# Side-chain swaps in a nanobody designed against holo-[acyl-carrier-protein] synthase

The target is bacterial holo-[acyl-carrier-protein] synthase: MIEGIGIDIVEVERFKGAIERRGEGFLKRLFTDREILYARGKRRPEVHLAARFAAKVCVIKAFGSPLRFREVEILNEASGRPVVFAKALDKDFRISISITHDGGLAVAEALIERL

The starting nanobody binder, numbered sequentially rather than by an antibody scheme: EVQLVESGGGLVQAGDSLRLSCTASGRTSDIWSTAWFRQAPGKEREFVSVIDWITGRTDYADSVRGRFSISADSAKNTVYLQMNSLKPEDTAVYYCAVALDYPGGRVGRPELYDHWGQGTQVTVSS

Here is the predicted structure of the unmutated complex.
């Protein structure tokens, strides 16, 4: 049964500017250490962080109940496919996400199914 | 630990414009979004507009969409509400409020906002 769906679009350069103005402490409120490490290993970390931000927004919107950004972790399988970890949801729900970025935009969607 | 001061209210005629300001002080780096709400005599507090400091996205109540514009100056920790084509039904006390966490898709709910200003009166005469 579908619990919810979420979609989100983030302008990468605007997102980068907002994070830079707020500093490292705020970045760590949004992202886990693993997510930050992953993004910083990439050529354009801001794209990967913006995409994860969009994906987290999608999950939170699709669930419809309060979740903190750090309680939703977006990692990658060896194939490069993004996967979601959210302890609060892991027993009762399946979370599927898709992410793309192009033209200075990051776009994500999430589907949450009740098991 | 976050304080909000509204200013710019006053008495104007229908069709006039007015710009409200909301200046934040204290731990302002924690603010996720800033919203304007208003309350007319005998009515419940209603959502007017919001700006998300992270994404820059804005939203508006249907009753003000196209007439009101919200903007932000991060250097001054100030949010503005430009109110054009004012109507008598816009008469209210206007409050700014801040959310310290992502409010989800329900930005219009007052309970999602952690700190509130004291309000500024806007009166629009016919």

All structures and outcomes described here are computed, not measured.

## Serine 29 to threonine, threonine 55 to histidine

The binder's Ser29, in CDR1, makes a backbone hydrogen bond to target Arg22. Its Thr55, in CDR2, makes one to target Arg14 and rests against target Phe53. What happens when both side chains grow?

The variant is predicted to strengthen binding and becomes the parent sequence. Thr29 keeps its bond, and binder Gly56 takes over the one to Arg14. His55 hydrogen-bonds to target Asp8 and contacts target Phe53 and Val57. A polar ring may suit this partly charged, partly greasy spot, though neither swap is tested alone.

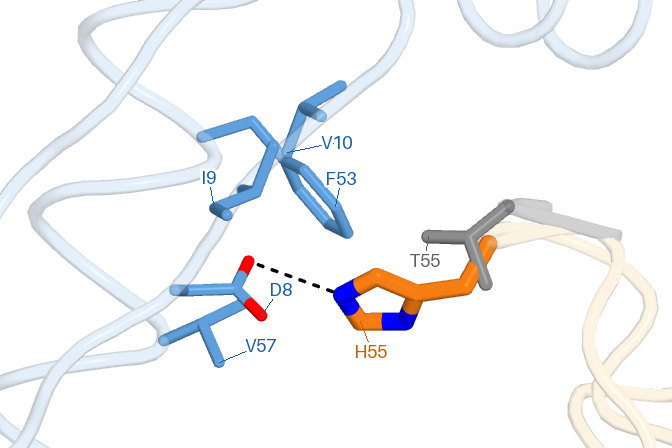
Threonine 55 to histidine near target Asp8, Phe53 and Val57, with the old side chain gray, the new one orange and target residues blue. Each close-up shows one of several predicted models, with close polar atoms joined by dashes; only those that persist from model to model count as bonds in the text.

## Histidine 55 to tyrosine, tyrosine 102 to tryptophan

Binder His55 bridges target Asp8, Phe53 and Val57, while Tyr102, in CDR3, lies against target Val57, Ile60, Lys61 and Phe69. How do larger rings fare?

Predicted affinity is far lower, and the pair is dropped. The nanobody cannot be placed reliably, so contacts offer no explanation. Either ring might crowd the interface.

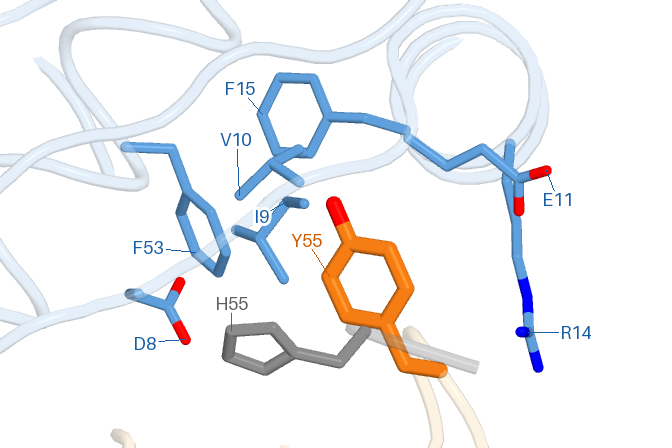
Histidine 55 to tyrosine near target Asp8, Arg14 and Phe53.

## Glycine 56 to serine, tyrosine 102 to asparagine

Binder Gly56 hydrogen-bonds through its backbone to target Arg14, and Tyr102 covers the target patch around Ile60. What do small polar side chains do here?

They are predicted to destabilize the complex and are not kept. Ser56 only grazes Arg14, and Asn102 retains just target Phe69. Both the lost bond and the reduced hydrophobic cover probably contribute.

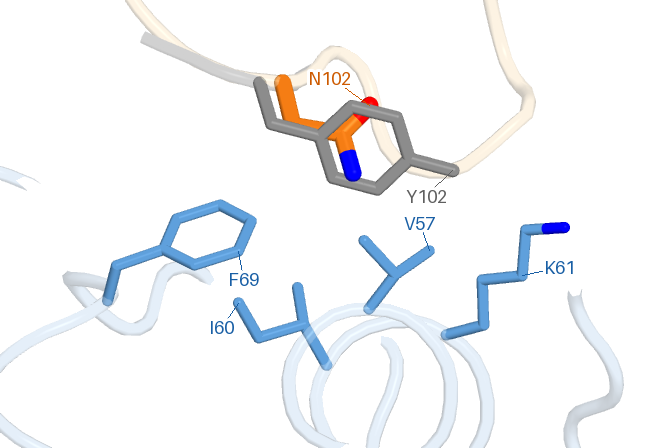
Tyrosine 102 to asparagine beside target Val57, Ile60, Lys61 and Phe69.

## Aspartate 30 to glycine, aspartate 101 to glycine

Both binder aspartates, in CDR1 and CDR3, form salt bridges with target Arg29. What follows from removing their side chains?

Binding is predicted to weaken, so the aspartates stay. Gly30 merely brushes target Arg22 and Arg29, and Gly101 makes no consistent contact. Arg29 loses its charged partners, and the glycines may also loosen the loops.

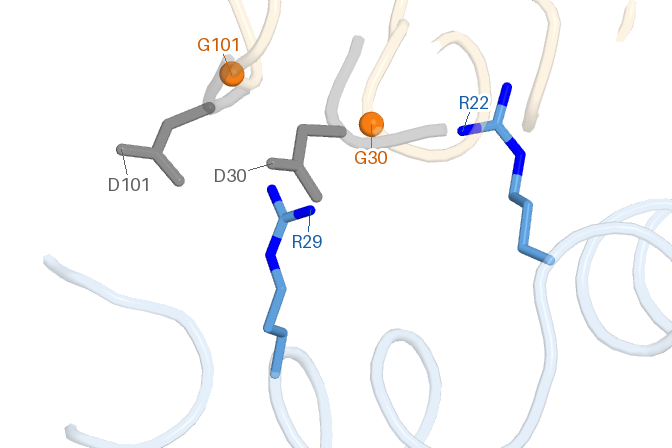
Aspartates 30 and 101 to glycine near target Arg22 and Arg29.

## Aspartate 114 to serine

Binder Asp114, late in CDR3, has no consistent contact with the target. Does its identity matter?

Predicted affinity is higher, and Ser114 joins the parent sequence. It makes no consistent contact either, so the interface does not explain the gain. An indirect effect on loop shape or overall charge is possible.

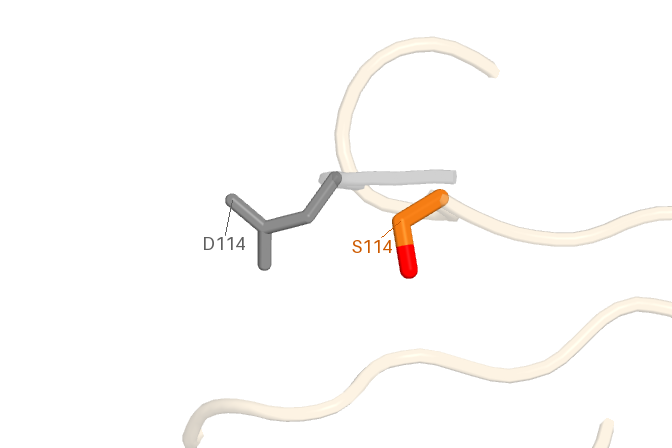
Aspartate 114 to serine, with no target residue close enough to draw.

## Arginine 57 to lysine

Binder Arg57, in CDR2, forms a salt bridge with target Asp8 and a hydrogen bond to the backbone of target Ile9. How does another positive residue compare?

The swap is predicted to be roughly neutral, and the parent sequence keeps arginine. Lys57 preserves both interactions, although it sits near the like charge of target Lys61. Either long, positive side chain appears to serve this strand.

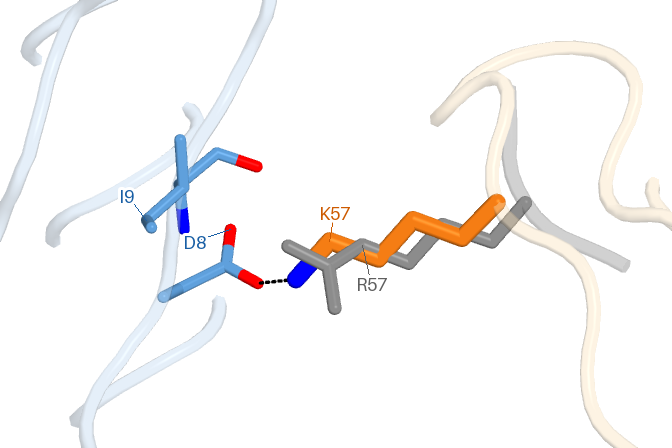
Arginine 57 to lysine beside target Asp8 and Ile9.

## Tryptophan 53 to tyrosine, isoleucine 54 to tyrosine

In CDR2, binder Trp53 skims target Ala18 and Arg22, while Ile54 nestles among target Phe15, Arg22, Phe26 and Phe53. What do two tyrosines do?

The pair is predicted to be strongly deleterious and is discarded. No dependable binding arrangement emerges. A bulky ring with a hydroxyl may fit poorly in isoleucine's hydrophobic pocket, but the neighboring swap could also be responsible.

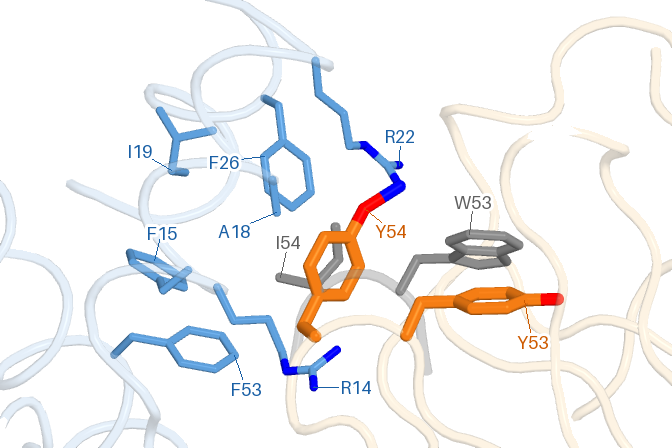
Tryptophan 53 and isoleucine 54 to tyrosine near target Phe15, Arg22, Phe26 and Phe53.

## Histidine 55 to threonine, tyrosine 102 to valine

In the current parent sequence, His55 contacts target Asp8 and Phe53, and Tyr102 contacts target Val57, Ile60 and Phe69. How do short, branched replacements behave?

Binding is predicted to weaken sharply, and both rings stay. The variant's position on the target is too uncertain to read contacts. Shrinking both side chains may leave too little to anchor it.

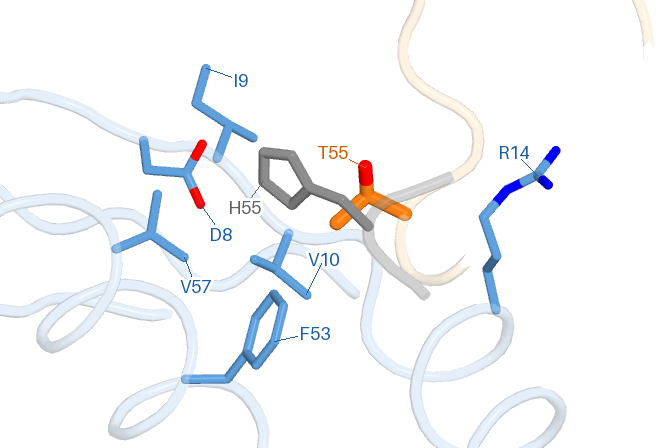
Histidine 55 to threonine near target Asp8, Arg14 and Phe53.

## Aspartate 30 to arginine

Binder Asp30 now touches target Arg29 only lightly. What does reversing its charge do?

This swap is predicted to destabilize the complex and is set aside. Arg30 puts a positive charge close to Arg29, making repulsion the likely cause. Even a marginal contact can be sensitive to charge.

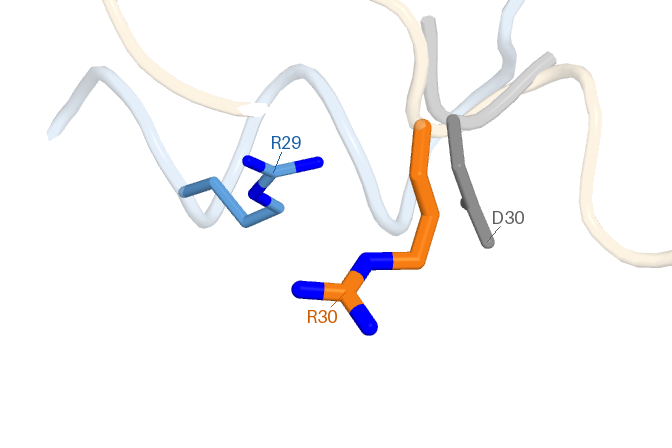
Aspartate 30 to arginine beside target Arg29.

## Leucine 100 to isoleucine, aspartate 101 to isoleucine

Both binder residues engage target Arg29, Leu100 by a backbone hydrogen bond and Asp101 by a salt bridge. How does CDR3 respond to two isoleucines?

Predicted affinity is lower, so neither is kept. Ile100 just brushes Arg29, Ile101 grazes target Pro66, and binder Trp32 loses target Phe26. Binder Ser74 gains a hydrogen bond to target Arg21 and Tyr102 reaches target Lys61, but these apparently cannot replace the grip on Arg29.

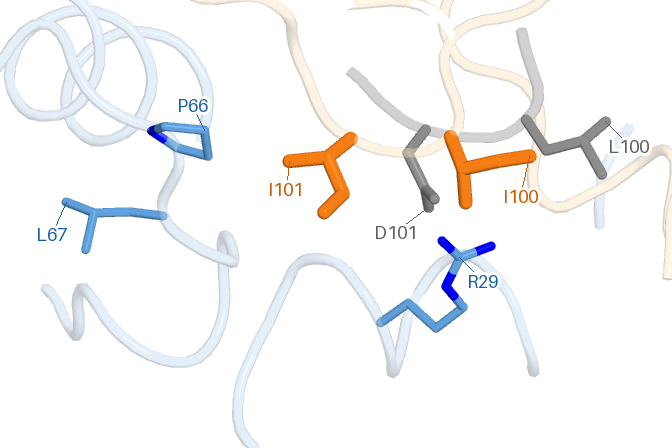
Leucine 100 and aspartate 101 to isoleucine near target Arg29, Pro66 and Leu67.

## Histidine 55 to phenylalanine, arginine 106 to histidine

Binder His55 bonds to target Asp8 and leans on target Phe53, while Arg106, in CDR3, skims target Gly64. What comes of swapping both?

The combination is predicted to be deleterious and is dropped. Phe55 contacts target Val10, Arg14, Phe15 and Phe53 but cannot hydrogen-bond to Asp8. His106 rests on Gly64 and bonds to its backbone. Meanwhile, binder Ile54 loses target Phe15 and Phe53, and binder Asp101 trades target Arg29 for Arg68. The new contacts seem to come at the expense of established ones.

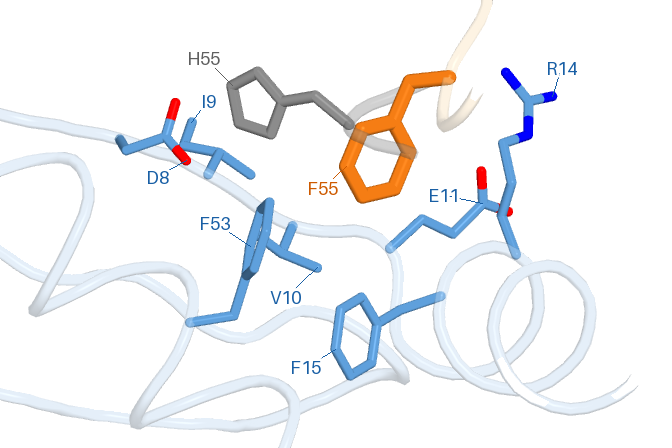
Histidine 55 to phenylalanine among target Val10, Arg14, Phe15 and Phe53.

## Histidine 55 to threonine, tyrosine 102 to phenylalanine

Binder His55 touches target Asp8 and Phe53, and Tyr102 touches target Val57, Ile60 and Phe69. What if threonine returns while position 102 loses only its hydroxyl?

The variant is predicted to weaken binding and is not adopted. Phe102 keeps the same partners. Thr55 retains target Phe53 and makes a backbone bond to target Arg14, but loses Asp8. That loss is a plausible cause, though the missing hydroxyl may also matter.

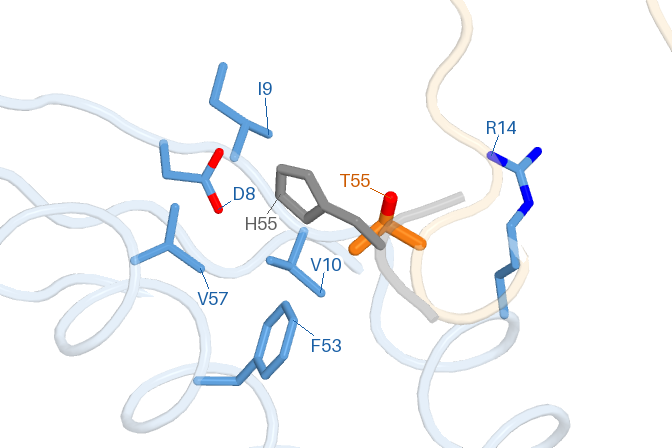
Histidine 55 to threonine beside target Asp8, Arg14 and Phe53.

## Tyrosine 102 to tryptophan, proline 103 to glycine

Binder Tyr102 sits on target Val57, Ile60 and Phe69, while Pro103 has no regular partner. What does a larger ring next to a flexible residue do?

The pair is predicted to stabilize the complex and enters the parent sequence. Trp102 keeps those contacts and adds target Lys61. Gly103 makes no consistent contact, and binder Thr29 loses its backbone bond to target Arg22. Glycine may let the broader ring settle. Tryptophan's earlier poor showing could therefore reflect the accompanying Tyr55 or the rigid Pro103.

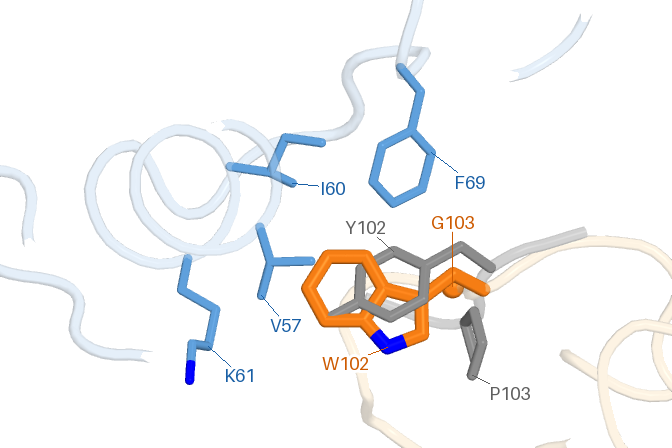
Tyrosine 102 to tryptophan and proline 103 to glycine near target Val57, Ile60, Lys61 and Phe69.

## Isoleucine 51 to phenylalanine, isoleucine 54 to alanine

Binder Ile51, in CDR2, has no regular target contact, whereas Ile54 touches target Phe15, Arg22, Phe26 and Phe53. What if the first grows and the second shrinks?

Predicted affinity is much lower, and both isoleucines stay. Phe51 finds no steady partner, Ala54 retains only Phe26 and Phe53, and binder His55 loses target Val57. Binder Asp30 gains a backbone bond to target Arg29, and binder Ser74 meets target Arg21. Alanine probably underfills the pocket, though Phe51 might also distort the loop.

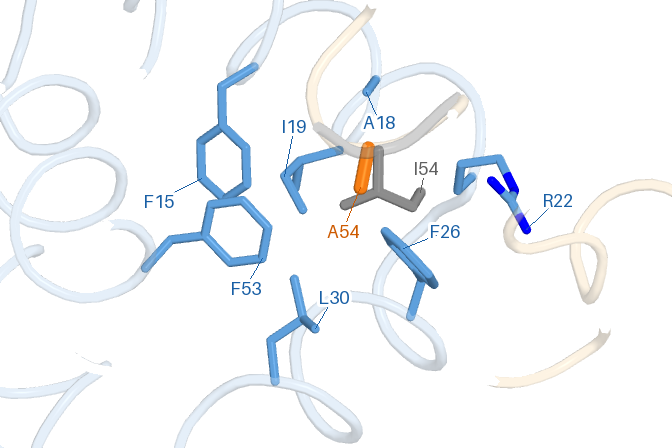
Isoleucine 54 to alanine among target Phe15, Arg22, Phe26 and Phe53.

## Isoleucine 51 to phenylalanine, isoleucine 54 to arginine

Again, binder Ile51 lacks a target partner and Ile54 occupies the phenylalanine-lined pocket. How does a long, charged side chain at 54 fare alongside Phe51?

The variant is predicted to destabilize the complex severely and is discarded. It has no trustworthy placement on the target. Burying a charge among aromatic rings near target Arg22 is probably costly, but Phe51, shared with the previous variant, remains a suspect.

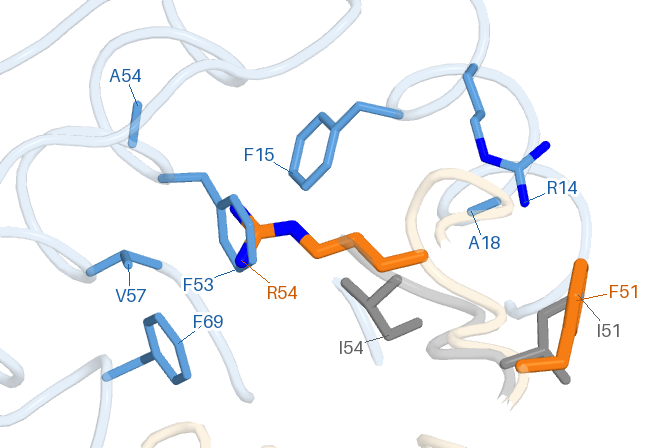
Isoleucine 54 to arginine and isoleucine 51 to phenylalanine, laid onto the parent sequence's pose near target Phe15, Phe53 and Val57.

## Glycine 56 to lysine, arginine 57 to lysine

Binder Gly56 now only grazes target Arg14, while Arg57 holds target Asp8 and the Ile9 backbone. What do adjacent lysines do?

Binding is predicted to weaken, so the parent sequence stands. Lys57 keeps both interactions, and binder Thr29 regains its bond to target Arg22. Lys56 lies against Arg14 but approaches positive target Arg21. Since Lys57 alone is predicted to be neutral, Lys56 is the likelier cause, through repulsion or the loss of glycine's backbone freedom.

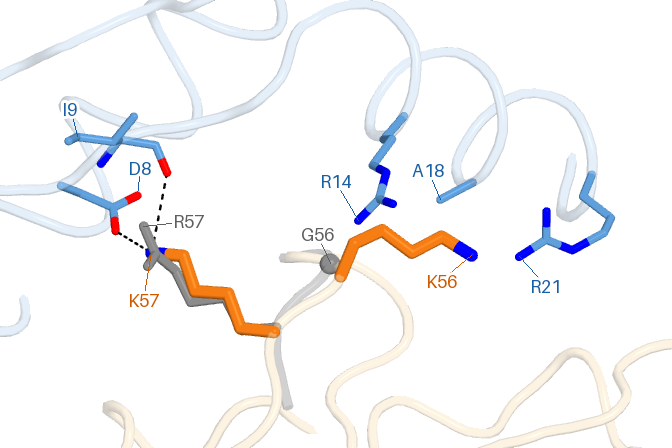
Glycine 56 and arginine 57 to lysine near target Asp8, Ile9, Arg14 and Arg21.

## Leucine 100 to aspartate

Binder Leu100 hydrogen-bonds through its backbone to target Arg29. What difference does a negative side chain make?

Predicted affinity is essentially unchanged, and leucine stays. Asp100 keeps the backbone bond without adding a salt bridge, suggesting that the main chain does the work here.

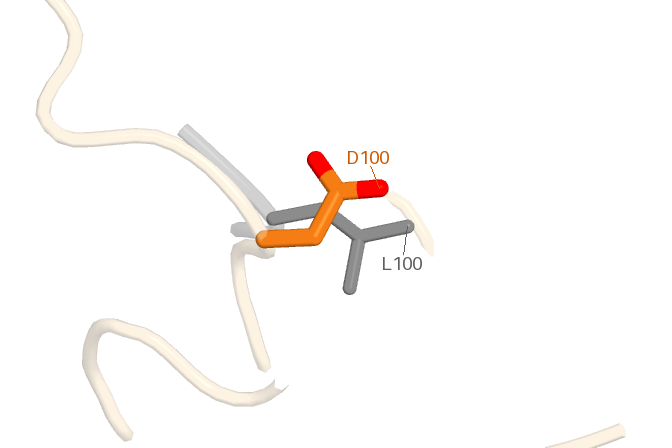
Leucine 100 to aspartate, with no target residue close enough to draw.

## What this target wants from a binder

The best design carries five swaps: serine 29 to threonine, threonine 55 to histidine, tyrosine 102 to tryptophan, proline 103 to glycine and aspartate 114 to serine. Its predicted affinity is far higher than the starting nanobody's, although the modelled interface is only moderately certain.

Its sequence is: EVQLVESGGGLVQAGDSLRLSCTASGRTTDIWSTAWFRQAPGKEREFVSVIDWIHGRTDYADSVRGRFSISADSAKNTVYLQMNSLKPEDTAVYYCAVALDWGGGRVGRPELYSHWGQGTQVTVSS

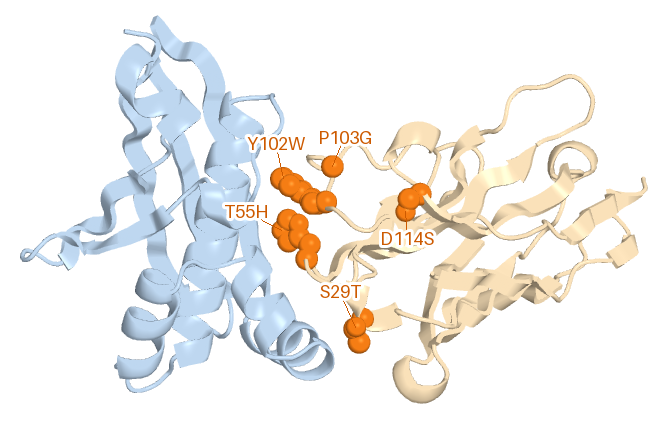
The whole final complex, with the target pale blue, the binder pale orange and side chains that differ from the start as orange spheres.

The predictions favor hydrophobic side chains against the target's helices. Binder Trp32 covers target Phe26, Leu30, Phe53 and Phe69, and Ile54 fills the neighboring pocket. Position 102 suits a large aromatic ring over target Val57, Ile60, Lys61 and Phe69, with tryptophan beside Gly103 the best combination tried.

Around this core, they favor matched polar groups: binder His55 and a positive residue at 57 for target Asp8, and binder Asp101 for target Arg29. The backbones of binder Ile31 and Leu100 bond to target Arg22 and Arg29, respectively. Binder Ser114 is favored for reasons the contacts do not reveal.

The predictions argue against positive charge at binder position 30. With less certainty, because these swaps come in pairs, they also discourage replacing binder Ile54, His55 or Gly56, removing the charge at 101, and putting a small side chain at 102.